Side chain swaps in a minibinder for a SnoaL-like protein

The target is a SnoaL-like protein from Actinomycetospora: MRTPTETMTAYFEGWQRHDAESLRDVLADDVVFDGPMGHVEGVDDNVKSLHGLLSIVTDVTIRQVFADGPDVCTIYDLHTTETDAPMLTVNWAHVVEGRARTIRAIFDPRPLVG

The starting design is a helical minibinder of 85 residues: GVYEKLVKSAARLIDAEDLEKFKREARKFLAKINAQNLNDDELRREFRAFFRDVMKAISSAHPQQLAFVRPRLFREVRAHVRERQ

Computed backbone of the complex, before any changes:
């Protein structure tokens, strides 16, 4: 059984590989994602979402990882074709049985919404 | 033209059903702004309304990653308006 930290390592490795389908194995069937730009329920919609997003992501650079039991916070720079500067982002995941059940992304959306 | 650029950008990020909704909103928006001689502030207000309508039309189960391309979409629209003026 993957630890919560191992689960989220695999999650971000999937991002770094641009492999949205491999993320299906690290997400719970009923995963819920919340972020400044949206809310997505269920693994199928989350993987579909990741296919779209990863098409514009150029890099993910991990700065720090903190874990407390099932909760993992990953602080990272998100690089995209659409932004000049990397976006400092926090991913707060709650992991159950080696799969992320909830994910909350936190970043400053002002560059995107003008 | 600008319509094709907008559609190409959206097609990378959303599925075919949502893309058809995006296309409908984009056609309405472009028809509206092409009928007018908008300054940058007026154009930004119209673009904001357009983008809101798009997000409402596709908002339920689909991710809002379209937001990441919003600044580029606006720049393409603004360039289009400037070329016509």
């Amino acid at each position: 059984m993957r630890t919560p930290t191992e689960t989220m390592t695999a999650y971000f490795e999937g991002w770094q590989r641009h492999d949205a389908e491999s993320l299906r194995d690290v997400l719970a069937d009923d995963v819920v994602f919340d972020g400044p730009m949206g809310h997505v329920e269920g693994v199928d919609d989350n993987v579909k979402s990741l296919h779209g997003l990863l098409s514009i992501v150029t890099d993910v650079t991990i700065r720090q990882v903190f874990a407390d039991g099932p909760d993992v916070c990953t602080i990272y720079d998100l690089h995209t074709t659409e932004t000049d500067a990397p976006m400092l982002t926090v991913n707060w995941a709650h992991v159950v049985e080696g799969r992320a059940r909830t994910i909350r992304a936190i970043f400053d959306p002002r560059p995107l919404v003008g | 033209g600008v319509y094709e650029k907008l559609v190409k950008s959206a097609a990378r990020l959303i599925d075919a059903e949502d893309l058809e909704k995006f296309k409908r909103e984009a056609r309405k928006f472009l028809a509206k702004i092409n009928a007018q001689n908008l300054n940058d502030d007026e154009l930004r207000r119209e673009f904001r309304a357009f983008f809101r309508d798009v997000m409402k039309a596709i908002s339920s189960a689909h991710p809002q990653q379209l937001a990441f391309v919003r600044p580029r979409l606006f720049r393409e629209v603004r360039a289009h308006v400037r070329e016509r003026q």

The site on the target has a hydrophobic patch formed by L53, I56, L78, M87 and L112, with M37 and V113 offering more nonpolar surface. Its polar residues include D45, K48, S49, S55 and E82. The binder meets it mainly through helix 4, with help from helix 1.

All structures and binding outcomes here come from computation, not experiment. Each variant is compared with the template, meaning the best design so far.

Is the R12→E + D15→P variant a tighter or a looser binder than the starting template? Looser, by prediction. In the template, R12 hydrogen bonds to the backbone of target S55, and D15 forms a salt bridge with target K48. The variant cannot be placed reliably, but reversing one charge and deleting the other probably undoes both links.

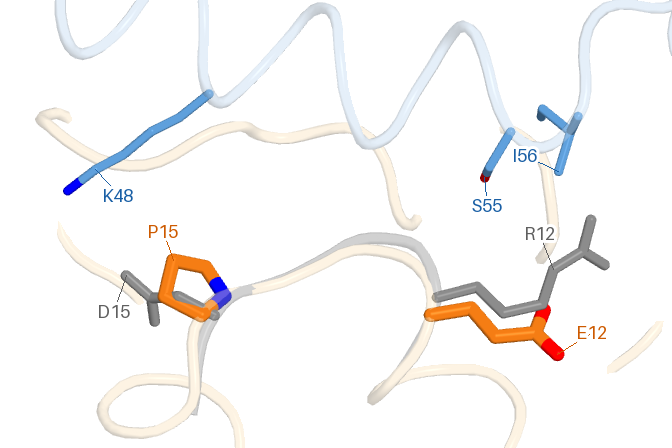
R12→E + D15→P, with old side chains in gray, new ones in orange, and target K48, S55 and I56 in blue. The close-ups each come from a single predicted structure, whose polar contacts are dashed; a bond that most other predictions lack is treated as absent in the text.

Does binding get worse or better with L13→S + F68→L? Far worse, the prediction says. Binder L13 rests against target G52, while F68 reaches from helix 4 into the hydrophobic patch. No dependable binding arrangement emerges, plausibly because both swaps remove nonpolar surface.

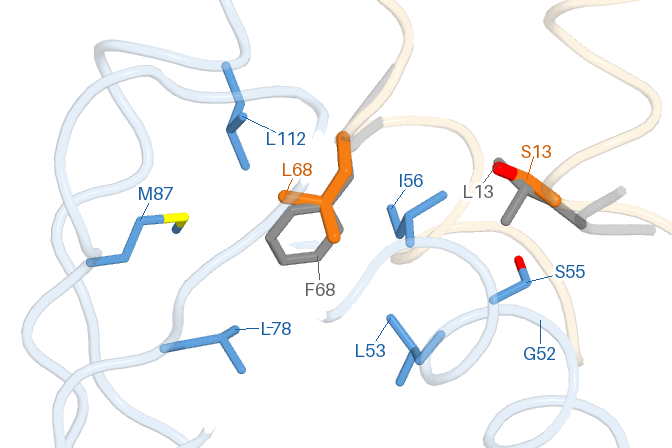
F68→L + L13→S among target G52, L53, I56, L78, M87 and L112.

Does L13→F + F68→D make the binder stick better? No, predicted binding is much worse, and the binder's position becomes uncertain. Burying a charged aspartate among the target's leucines should be costly, and a new ring on helix 1 does not rescue the design.

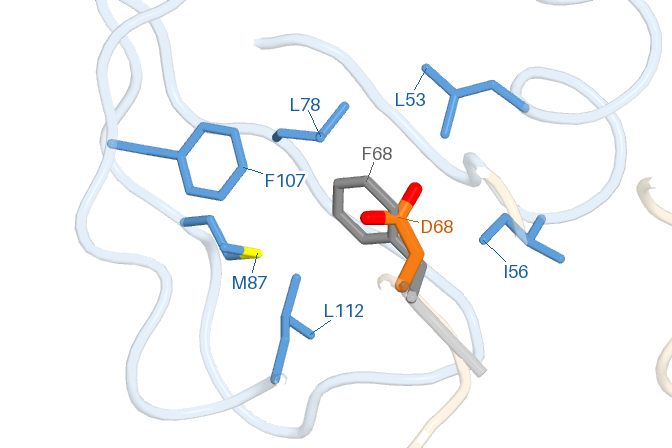
F68→D overlaid on the template's pose, near target L53, I56, L78, M87 and L112.

Relative to the template, is L13→M + F68→R tighter or looser? Far looser in the model, with no trustworthy complex. Methionine keeps position 13 nonpolar, so suspicion falls on the arginine, which has the length to reach the patch but brings a charge with it.

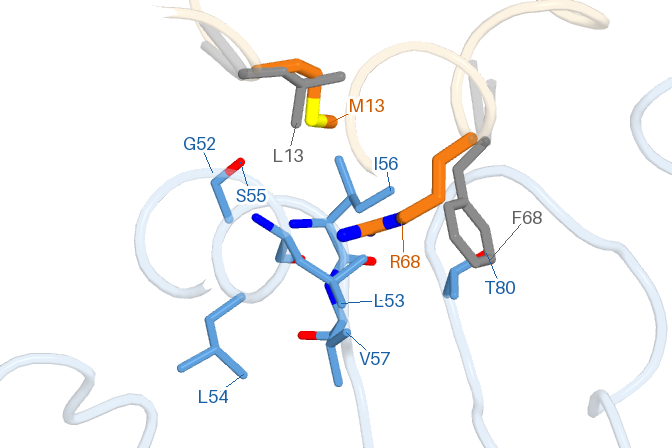
F68→R + L13→M overlaid on the template's pose, near target G52, L53, I56 and T80.

Is binding worse or better with R12→P + F68→D? It is predicted to be far worse. The contacts are unresolved, but proline may distort helix 1 as well as removing the bond to target S55, while aspartate again replaces the ring facing the patch.

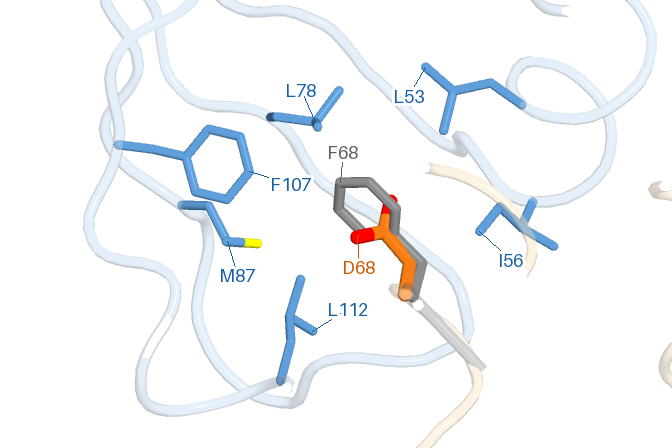
F68→D superimposed on the template's pose, with target L53, I56, M87, F107 and L112.

Does S60→P + A67→Y help the binder hold on? Yes, it improves predicted binding. Position 60 only grazes target H39 before and after. At 67, alanine touches target M37, whereas tyrosine spans M37 and V113, making it the likelier contributor, though neither swap is tested alone.

Elsewhere, binder R12 gains a salt bridge with target E82, and binder Q65 meets target G52 as L13 leaves it. Binder R72 stops packing against E82 but keeps its salt bridge. This variant becomes the template.

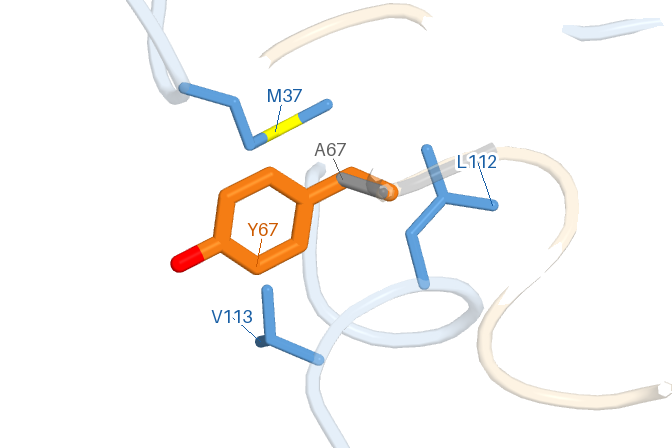
A67→Y beside target M37, L112 and V113.

Against this new template, is L13→G + F68→L a tighter or a looser binder? Looser, as modelled. Glycine gives up the contact L13 now has with target I56. Leucine at 68 still reaches target I56, M87 and L112 but loses L53, L78 and T80, suggesting that the patch needs bulk as well as hydrophobicity. New contacts from binder R12 to target I56 and T81 do not make up the difference.

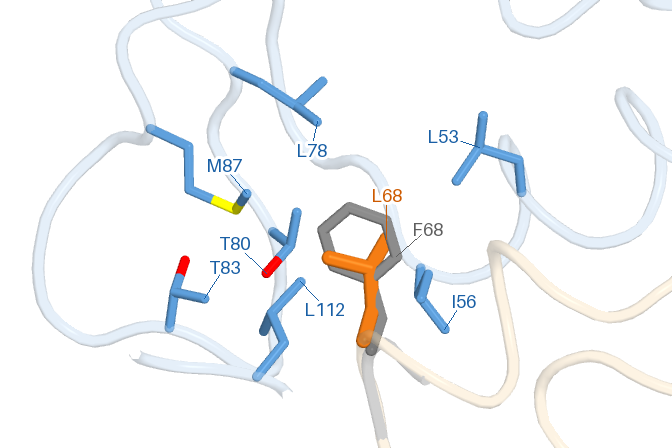
F68→L among target L53, I56, L78, T80, M87 and L112.

Does binding get worse or better with R12→T + F68→K? Much worse, by computation, and the binder has no reliable placement. Threonine is unable to replace R12's salt bridge with target E82, and lysine offers a charge to the nonpolar patch. Either could hurt.

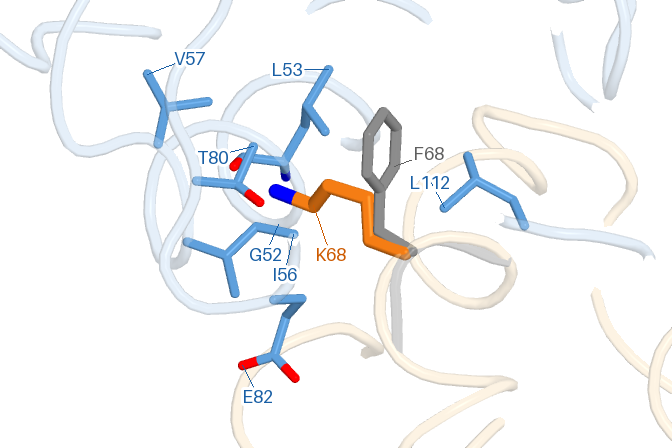
F68→K laid over the template's pose, near target L53, I56, T80, E82 and L112.

Would Y67→N + R72→A make the binder stick better? No, predicted binding falls sharply. The template's tyrosine covers target M37 and V113, and its R72 pairs with target E82. There is no credible complex to inspect, but these smaller side chains presumably surrender both the packing and the charge pair.

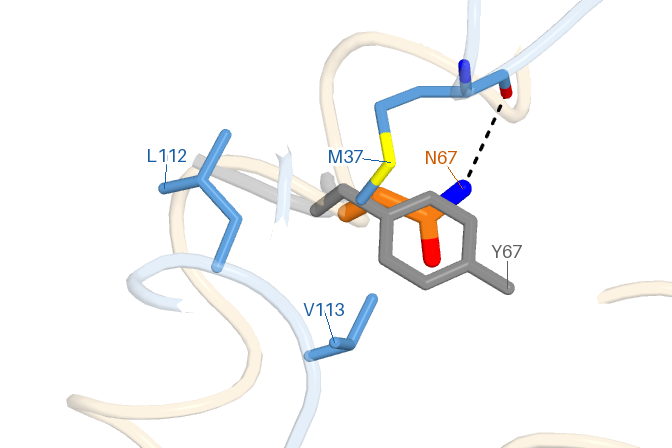
Y67→N beside target M37, L112 and V113.

Is the R12→L + R70→V variant tighter or looser than the template? The model says looser. Leucine loses R12's hydrogen bonds with target S55 and its salt bridge with E82. Binder R70 lies against target V113 and hydrogen bonds to its backbone, whereas valine merely brushes L112. Both positions seem to need reach and a polar tip.

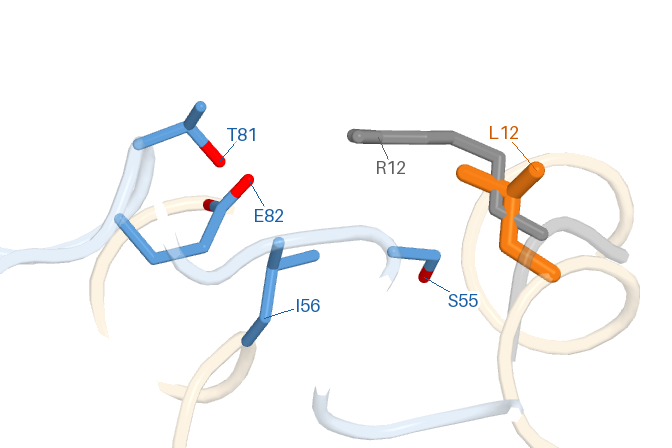
R12→L near target S55, I56, T81 and E82.

Is binding worse or better with R12→N + R72→Y? Far worse, according to the prediction. Both binder arginines form salt bridges with target E82, and both replacements are neutral. The new arrangement is uncertain, but leaving that glutamate without either partner is a reasonable explanation.

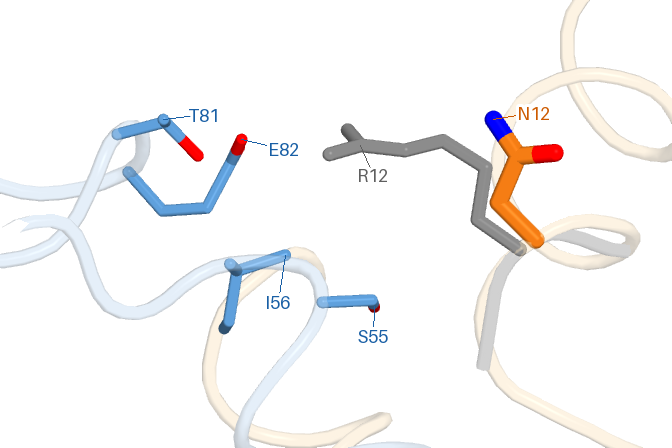
R12→N near target S55, I56, T81 and E82.

Does A61→N + P71→V strengthen the binder's grip? No, it weakens computed binding. Alanine only skims target V40 and D45, while asparagine packs against both and hydrogen bonds to D45 and the E41 backbone. Meanwhile, valine loses proline's faint contact with target L112, and binder Q65 leaves target G52. The contacts do not clearly explain the decline, although new hydrogen bonds may fail to repay the cost of stripping water from polar groups.

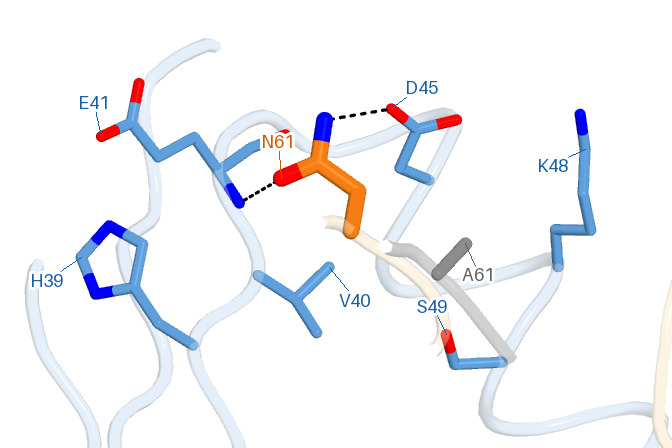
A61→N with target V40, E41 and D45.

Compared with the template, is A61→I + F68→G tighter or looser? Much looser in prediction, without a believable docked structure. Glycine leaves nothing to fill the hydrophobic patch and may loosen helix 4. Isoleucine could also crowd the space near target V40 and D45.

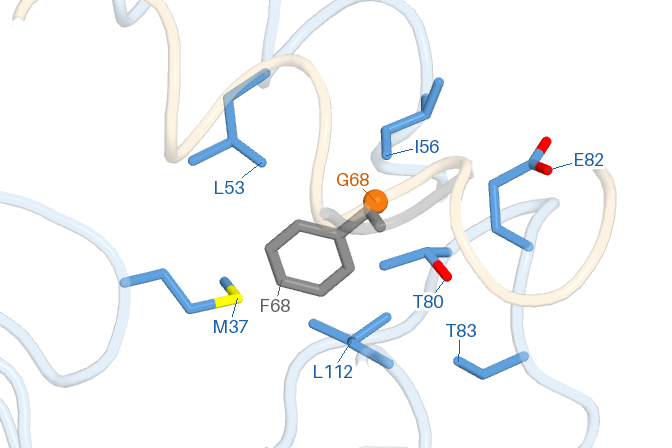
F68→G among target M37, L53, I56, T80 and L112.

Does binding get worse or better with R12→D + A61→E? Worse, as computed. Aspartate loses R12's links to target S55 and E82, and glutamate makes only glancing contact with target H39 and V40, though binder L13 regains target G52. The added negative charges probably sit poorly at a site carrying D45 and E82.

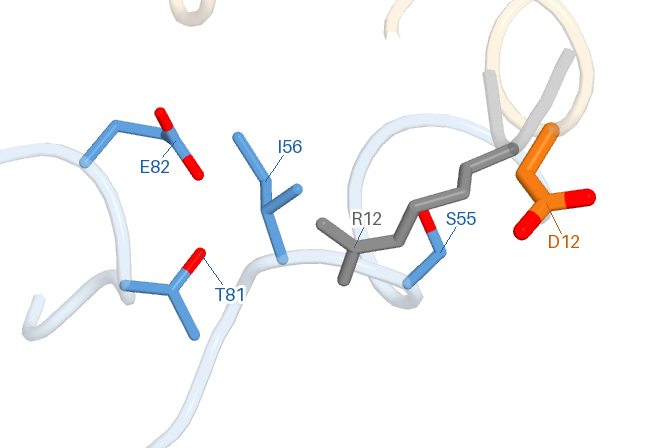
R12→D near target S55, I56, T81 and E82.

Does R12→K + R70→K make the binder stick better? No, modelled binding gets worse. K12 keeps the hydrogen bond from its own backbone to target S55, but loses the side chain bond to S55 and the salt bridge with E82. K70 still bonds to the backbone of target V113 but no longer packs against that residue, and binder Q65 loses target L53. Charge alone seems insufficient, perhaps because arginine's broad, flat tip offers more bonding options and more surface.

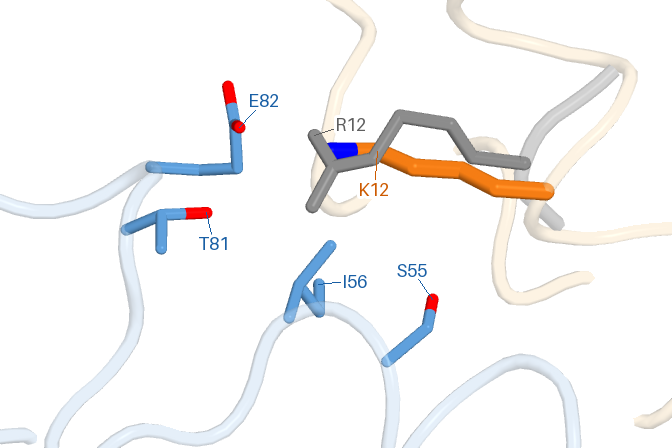
R12→K near target S55, I56, T81 and E82.

Is P63→R + L66→I a tighter or a looser binder than the template? Far tighter, the model predicts. Position 63 hardly meets target M37 with either side chain, and position 66 has no lasting target contact. Binder P71 settles against target L112, while R12 loses the bond from its backbone to target S55.

These small shifts do not explain so large a gain. Replacing proline may steady helix 4, or arginine may suit the site's acidic residues at a distance, but both ideas are guesses. The two swaps pass into the template.

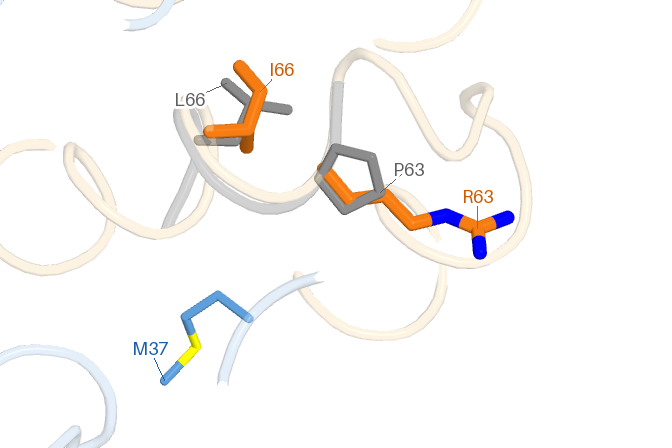
P63→R + L66→I with target M37.

Does binding get worse or better with R44→H + A61→N? Far worse, by prediction. Position 44, on helix 3, scarcely reaches target G114 either way. In this template A61 sits against target D45, and its backbone hydrogen bonds to target S49. Asparagine adds contact with V40 and a bond to D45, but the S49 bond disappears.

Binder R12 also trades its salt bridge with target E82 for a bond to the S55 backbone, and binder L13 replaces Q65 against target G52. A larger residue at 61 may be nudging the whole binder out of position.

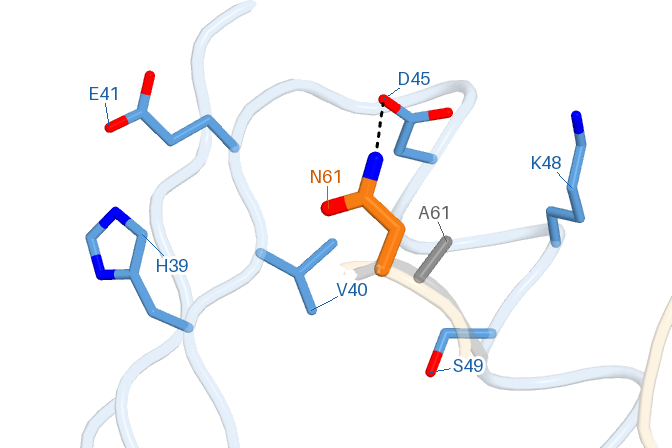
A61→N with target V40, D45 and S49.

Does Q64→L + P71→W help the binder stick? No, it lowers predicted binding. Leucine keeps glutamine's contacts with target F33 and M37 and adds L53 and F107. Tryptophan exchanges proline's packing against target L112 for a bond between their backbones, and lies on V113 and G114. Binder Y67 gains target L112, and F68 gains target F107.

The extra contacts do not account for the result. One possible cost is that binder R12 again gives up target E82 for the S55 backbone.

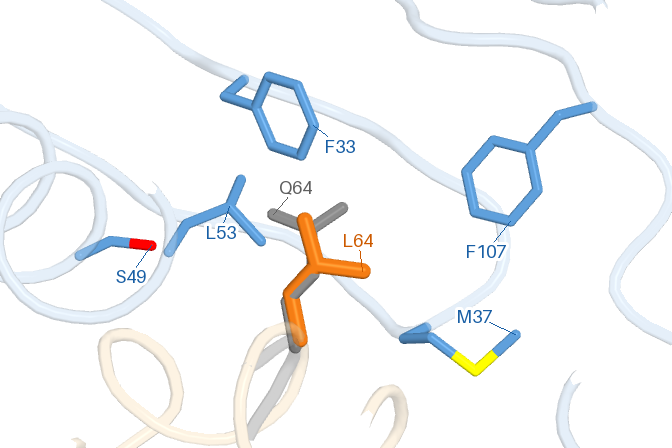
Q64→L among target F33, M37, S49, L53 and F107.

The best design overall carries S60→P + P63→R + L66→I + A67→Y and is predicted to bind far better than the starting design. Its sequence is: GVYEKLVKSAARLIDAEDLEKFKREARKFLAKINAQNLNDDELRREFRAFFRDVMKAISPAHRQQIYFVRPRLFREVRAHVRERQ

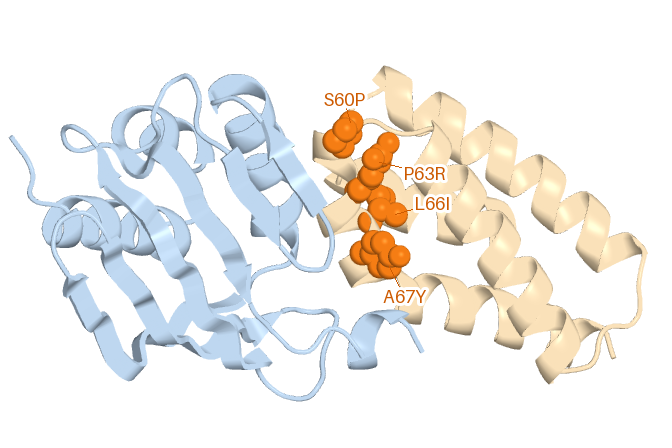
The whole final complex, with the target in pale blue, the binder in pale orange and the swapped side chains as orange spheres.

For this target, the predictions favor a large aromatic side chain at binder position 68, where phenylalanine fills the patch of target L53, I56, L78, T80, M87 and L112. They favor tyrosine at 67 across target M37 and V113, arginines at 12 and 72 to pair with target E82, and arginine at 70 to bond with the backbone of target V113 and G114. The preferred design also keeps a small alanine at 61, glutamine at 64 and proline at 71, and includes R63 with I66, a pair that helps despite little direct contact.

Because every variant changes two positions, these preferences are inferences. The predictions argue against shrinking or charging position 68, enlarging position 61, and replacing the interface arginines, even with lysine. They also argue against adding contacts at the expense of the salt bridges to target E82.